# Replacing residues in a minibinder against a DUF1801 protein

A tyrosine on one of the target's strands was the landmark of this site, with small alanines, a histidine and several arginines spread over the neighboring surface. The target was a DUF1801 domain-containing protein from Micrococcales, and the binder was an 89-residue helical minibinder. All structures here were models, and every binding outcome was predicted from them rather than measured.

Target sequence: MTLHLPPEIAERIETVTHAGRRADALTLIEMLREITGVEPTLWKGIIGFGEYHYRYASGHSGTAPAAGFAPRAGASVIYLPDGIDTYAAELAGLGPHKTGVGCLYIARLDRTNLSVLEDILARSFAAVTAGTFTQRARESSGTSGRPPLDPPAPPAR

Starting binder: MSLEEIAREVYEEAGENGNYGSMSVDQKMDKLDELAERMYKEAESEEDKEMAEDFSDRFLEKWMEEIGSIKTPEEAYEFFKEFYKEYKQ

Predicted complex (target, then binder):
């Protein structure tokens, strides 16, 4: 299954300057293929799997990948559209990380409990694609009526 | 350009763009990403690129431990300077 990458995904990985992040990107793609059963697509720098629709309390709406990550020079950014708080207990056993609005920042997967990460991603994907998702983590964590500027922007279609 | 000079530019730019005081976790990680990328791209040899990658990994680990106590771009730059001093030893 990992013998072939869509060309735009391979090119996106090659834009990352840090070799460890590029290797971790391949690991995350394999994991998410297994979890989601779909091939990755590129969402303005985000390597995404599937799609869901959202509407902020402010009235802004759009689409986003149902699961995904962005390899960055400083860390891998792993998206949890249903929010971080749901996984607080599991995150305690994950290994070094930081949480942002609707995302995890992980430096190195070789210091990460991958079975914990896989469980979190599988539960998040299931929750997001169940069709009952009416509130994004950005809305629930922000509550001021405008999301923080912290997460990468949703991908353009 | 030295790693310290790169870091100063990254964090001075953040301060000049009016993001004084309460930087969120995501904003702090965005600046770390910018710093890591610049250190790599401005490295002049493969040896320096490898050093930039090693530094970025070690800095990120320490940064994650201290990020809650670092509130402003100036504090982030001071944290970088202290870490870099230790890293060179």
């Amino acid at each position: 299954m990992t013998l072939h990458l869509p060309p735009e995904i391979a090119e996106r990985i090659e834009t990352v300057t840090h070799a460890g992040r590029r290797a971790d990107a391949l690991t995350l793609i394999e994991m998410l293929r297994e979890i989601t059963g779909v091939e990755p697509t590129l969402w303005k720098g985000i390597i995404g799997f599937g799609e869901y629709h959202y509407r902020y309390a402010s009235g802004h709406s759009g689409t986003a990948p149902a699961a995904g990550f962005a390899p960055r020079a400083g860390a891998s950014v792993i998206y949890l559209p249903d929010g971080i708080d749901t996984y607080a207990a599991e995150l305690a056993g994950l290994g070094p990380h930081k949480t942002g609005v609707g995302c995890l920042y992980i430096a190195r997967l070789d210091r990460t409990n991958l079975s914990v990460l896989e469980d979190i991603l599988a539960r998040s994907f299931a929750a997001v694609t169940a069709g009952t998702f009416t509130q994004r983590a950005r809305e629930s964590s922000g509550t001021s009526g405008r999301p923080p500027l912290d997460p990468p922007a949703p991908p353009a279609r | 350009m030295s790693l310290e000079e790169i870091a100063r530019e990254v964090y001075e730019e953040a301060g000049e763009n009016g993001n004084y005081g309460s930087m969120s976790v995501d904003q702090k990680m965005d600046k770390l990403d910018e710093l890591a990328e610049r250190m790599y791209k401005e490295a002049e040899s493969e040896e320096d690129k490898e050093m930039a990658e090693d530094f970025s990994d070690r800095f990120l680990e320490k940064w994650m431990e201290e990020i809650g106590s670092i509130k402003t771009p100036e504090e982030a730059y001071e944290f970088f300077k202290e870490f870099y001093k230790e890293y060179k030893q």

The binder met the target mainly through helices 2 and 3. Every replacement was in the binder, and each mutant was compared with the reference, the best design up to that point.

## M64W

M64, on helix 3, lay against target P96, H97, K98 and Y105. With tryptophan there, the mutant ranked worse and was dropped. It had no reliable docked arrangement, possibly because a rigid indole could not fit where flexible methionine had.

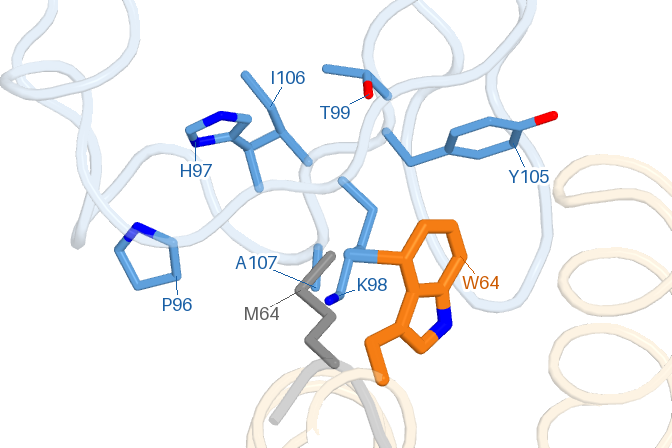
M64W, with the old side chain gray, the new one orange and target residues blue, including P96, H97, K98 and Y105. Throughout, dashed lines are the polar contacts of just the one model drawn; the description keeps to bonds found in a majority of the models.

## Q27N + D57A

Q27, on helix 2, had no consistent target contact. D57, on helix 3, hydrogen-bonded to target H18, formed a salt bridge with R21 and touched R108. Computed binding went down, and the starting design stayed. The complex was poorly defined; losing the carboxylate seemed the likelier cause, though neither replacement was tested alone.

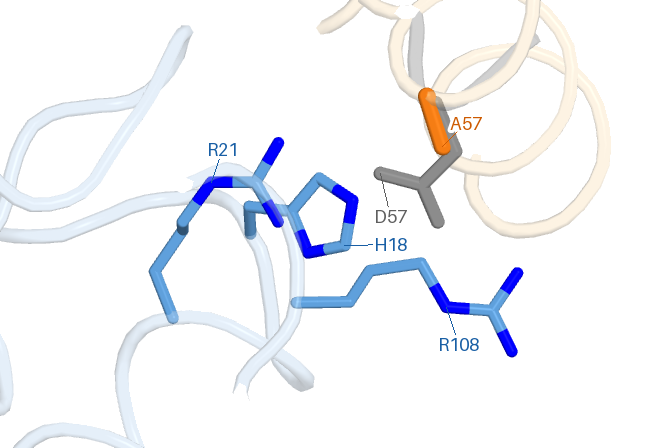
D57A, overlaid on the earlier pose, beside target H18, R21 and R108.

## D26A + D57E

D26, on helix 2, touched target G100 and hydrogen-bonded to Y105 and the V101 backbone, while D57 engaged target H18, R21 and R108. This pair came out behind in the prediction and was discarded. Its placement was uncertain. Alanine removed a hydrogen-bond acceptor and glutamate moved a charge outward, so either could have been responsible.

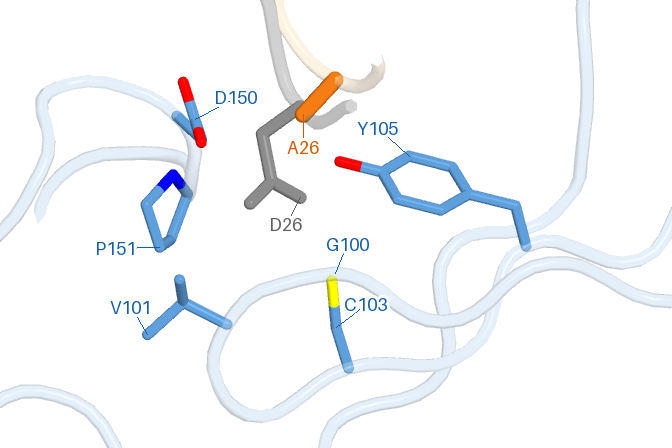
D26A, overlaid on the earlier pose, near target G100, V101 and Y105.

## L60F

L60, on helix 3, rested against target A75 and A107. The phenylalanine mutant ranked better and became the reference. Its ring kept both contacts and also reached target Y105 and I106, probably filling the space above the small alanines more completely. Binder Y40 also gained contacts with target H18 and A73.

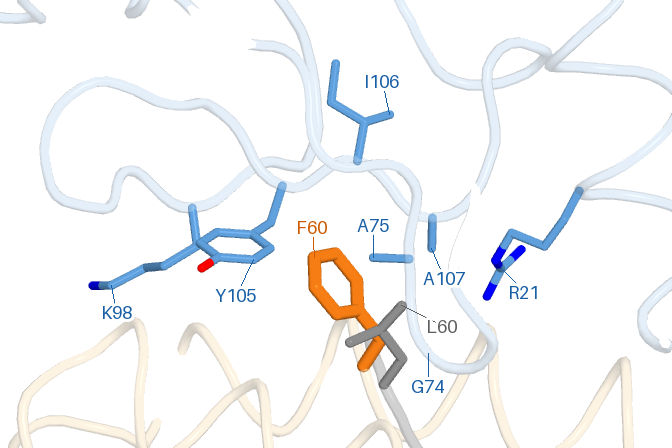
L60F among target A75, Y105, I106 and A107.

## W63Y + G68E

Neither W63, on helix 3, nor G68, in the following loop, touched the target consistently. Computed binding went up, and both replacements were kept.

The new residues made no lasting contact either. Elsewhere, binder D54 gained a salt bridge to target R108, binder E53 and D57 added contacts with target H18, and binder D26 lost its hydrogen bonds. The benefit was presumably indirect and could not be assigned to either replacement.

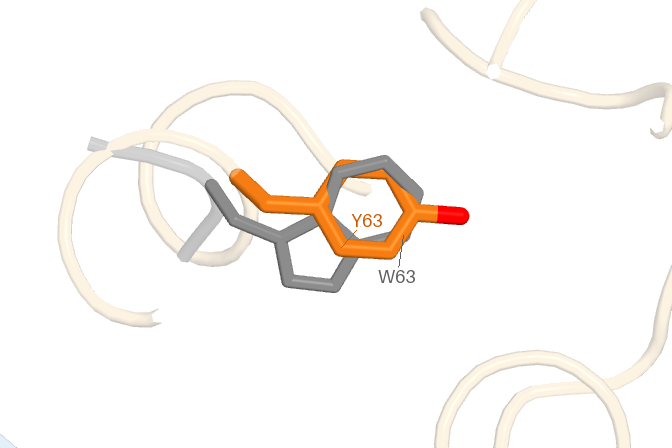
W63Y, with no target residue close enough to draw.

## D54E

D54, on helix 3, formed a salt bridge with target R108. Lengthening it to glutamate was expected to hurt, so aspartate stayed. E54 had no regular partner, suggesting that the extra methylene misplaced the charge. Binder E53 also lost its hydrogen bond to target H18, although binder D26 recovered its own bonds.

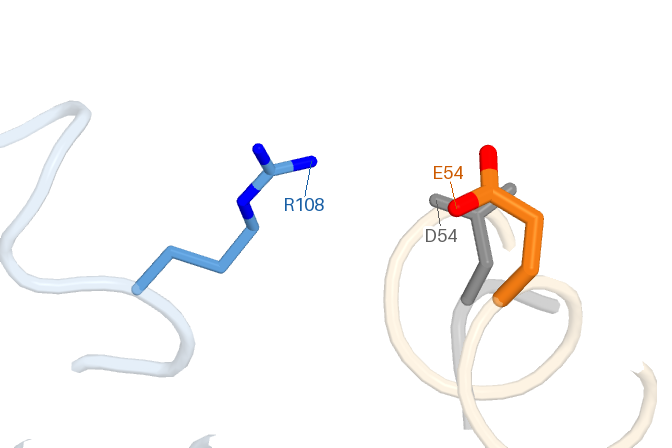
D54E beside target R108.

## M29G + E53S

M29, on helix 2, leaned on target Y105. E53, on helix 3, hydrogen-bonded to target H18 and the A19 backbone. The mutant ranked far lower and was dropped. No dependable complex emerged. Glycine may have uncovered the tyrosine and loosened the helix, while serine may have been too short to reach glutamate's partners.

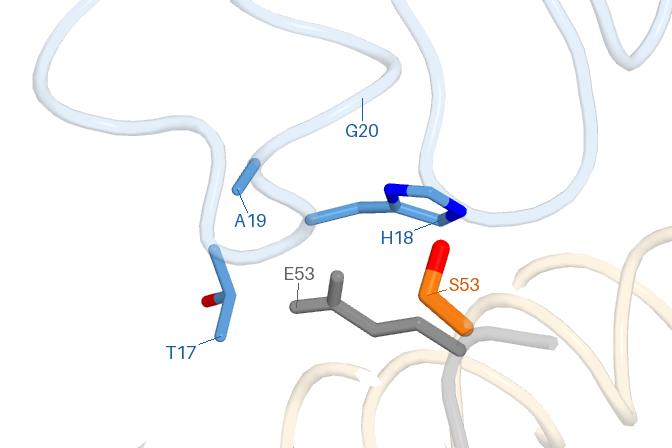
E53S, overlaid on the earlier pose, near target T17, H18 and A19.

## D33P + D57N

D33, on helix 2, paired with target R72 and hydrogen-bonded to the G74 backbone. D57 contacted target H18, R21, A107 and R108. Computed binding went down sharply, leaving the reference unchanged. The binder could not be placed with confidence. Both replacements removed a negative charge facing arginine, and proline probably distorted the helix too.

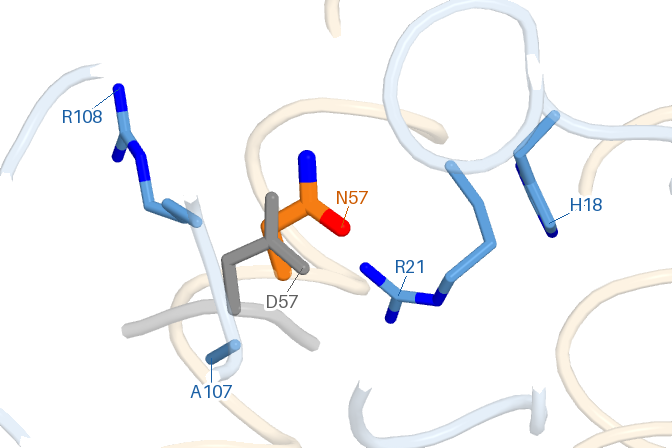
D57N with target H18, R21, A107 and R108.

## F60M

In the reference, F60 touched target A75, Y105 and A107. Methionine ranked lower and was not kept. It reached only A107, suggesting that a slim chain covered this patch less well than a broad ring.

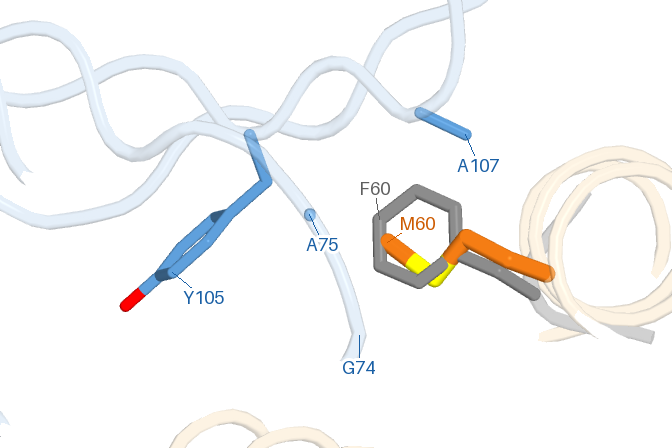
F60M beside target G74, A75, Y105 and A107.

## F60H

Histidine next replaced the same F60 ring over target A75, Y105 and A107. It came out far behind in the prediction, and phenylalanine stayed. The model was too uncertain to show contacts. Together with leucine and methionine, this result suggested that the position favored a side chain both large and nonpolar.

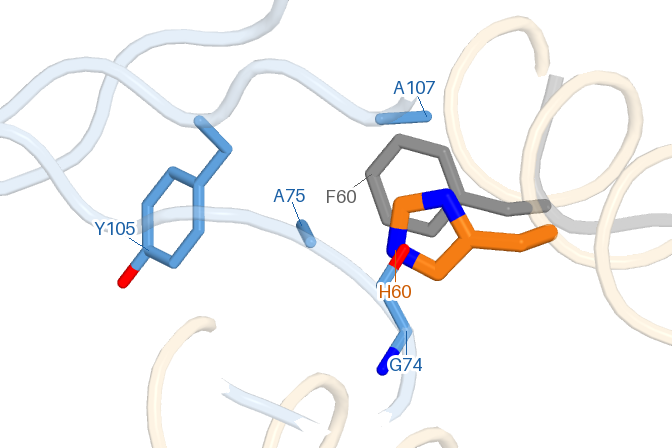
F60H facing target G74, A75, Y105 and A107.

## Y40F

Y40, on helix 2, touched target T17, H18 and A73 and hydrogen-bonded to the A73 backbone. Phenylalanine came out ahead in the prediction and was carried forward.

The ring still met H18 and A73 without that bond, so the hydroxyl may not have repaid the cost of shedding water. Binder D26 also regained its hydrogen bonds. Binder D54 lost its salt bridge, so that contact appeared dispensable here.

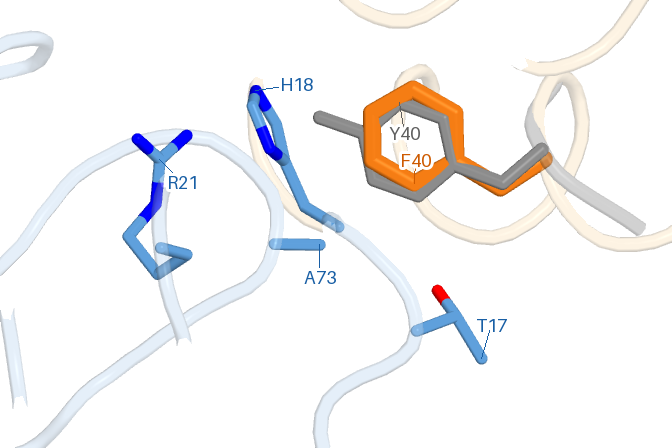
Y40F near target T17, H18, R21 and A73.

## I67G + K81M

I67, in the loop after helix 3, touched target K98, whereas K81, on helix 4, had no stable target contact. The mutant ranked higher and became the reference.

Neither new residue engaged the target steadily. Binder E61 gained a salt bridge to target R108, and binder M64 reached target H97. Binder F60 exchanged target Y105, I106 and A107 for G74. A more flexible loop might have let helix 3 resettle, but neither replacement was isolated.

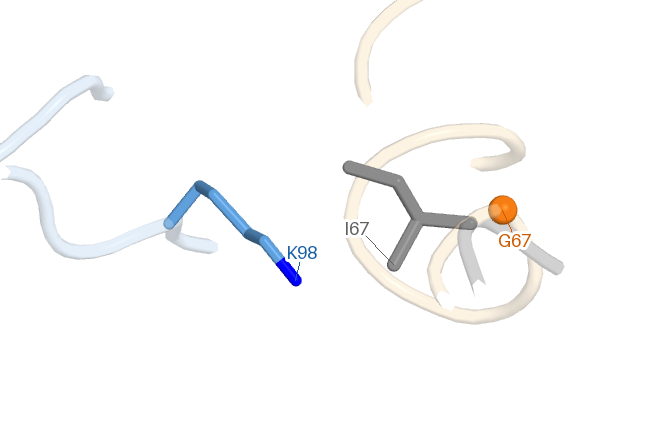
I67G beside target K98.

## M29L + F40D

On helix 2, M29 lay against target Y105, and F40 against target H18 and A73. The pair ranked far worse and was discarded. It gave no trustworthy pose. Trading a ring for a short, charged side chain plausibly cost packing, though branched leucine may also have fitted poorly.

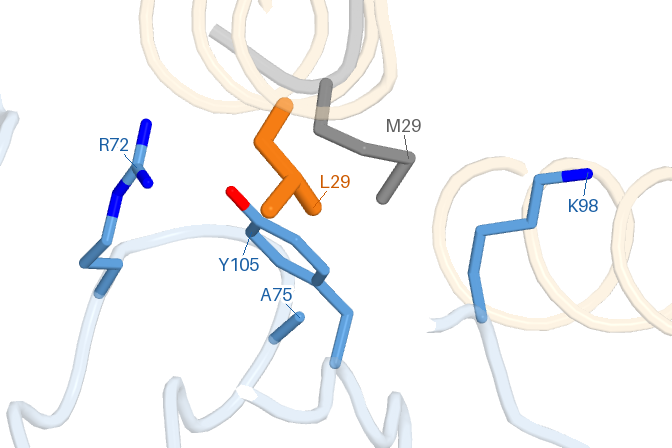
M29L, overlaid on the earlier pose, with target R72, A75, K98 and Y105.

## Y20D

Y20 sat in a binder loop without any persistent target contact. With aspartate, computed binding went down steeply, so tyrosine stayed. D20 did not engage the target either. Binder K49 let go of target T17 while other contacts appeared, which did not explain so large a drop. The tyrosine may have supported the binder's own fold.

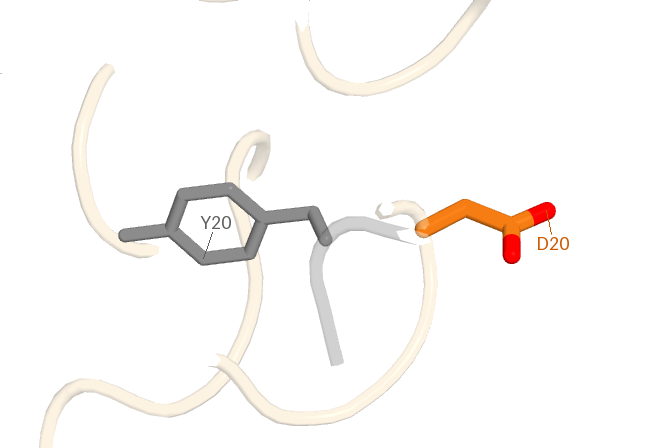
Y20D, with no target residue near enough to show.

## E37D

E37, on helix 2, rested on target A73. The aspartate mutant ranked about the same, and the reference was retained. The shorter side chain only grazed A73, suggesting that this contact contributed little.

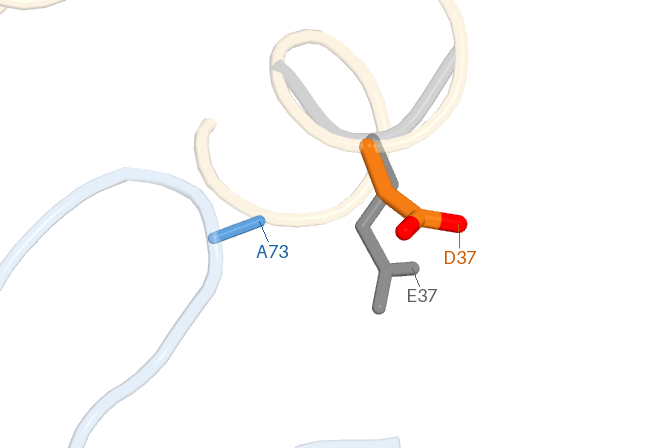
E37D next to target A73.

## D33S + E68I

D33 formed a salt bridge with target R72 and hydrogen-bonded to the A73 and G74 backbone. Binder loop residue E68 only brushed target K98. This mutant came out far behind in the prediction and was dropped.

The binder shifted, leaving S33 in faint contact with the R72–G74 loop, while I68 still just skimmed K98. The lost carboxylate was the likelier cause, though E68I could have contributed.

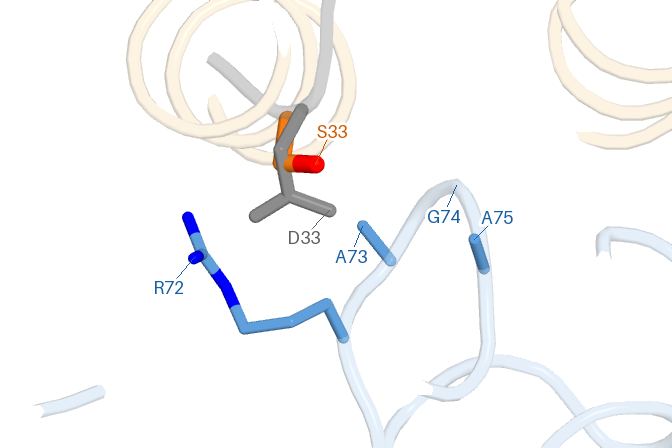
D33S with target R72, A73, G74 and A75.

## The resulting design

The best design carried Y40F + L60F + W63Y + I67G + G68E + K81M. It ranked far better than the start, and its interface was modeled with confidence.

Final binder: MSLEEIAREVYEEAGENGNYGSMSVDQKMDKLDELAERMFKEAESEEDKEMAEDFSDRFFEKYMEEGESIKTPEEAYEFFMEFYKEYKQ

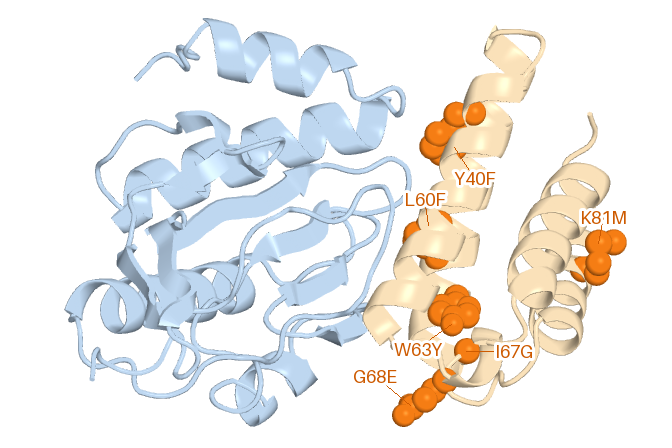
The final complex, with the target pale blue, the binder pale orange and side chains that differ from the start as orange spheres.

## What the predictions favored

The predictions favored nonpolar packing bordered by acidic side chains. Single replacements gave the clearest evidence. At binder position 60, over target G74 and A75, phenylalanine beat leucine, methionine and histidine. At position 40, against target H18 and A73, it beat tyrosine. Binder M29 and M64 covered target Y105, with methionine preferred to tryptophan at 64.

The favored acids were binder D33 at the target's R72–G74 loop and binder D57 at target H18 and R21, although both were only changed in paired replacements. Binder D26 bonded to target V101 and Y105, while binder D30 and E61, neither of them varied, paired with target arginines.

The models argued against lengthening D54 or putting a polar ring at 60. With less certainty about the cause, they also disfavored neutralizing D33 or D57, placing a charge at 40, and putting glycine or proline within helix 2. Even without a target contact, position 20 strongly favored tyrosine over aspartate.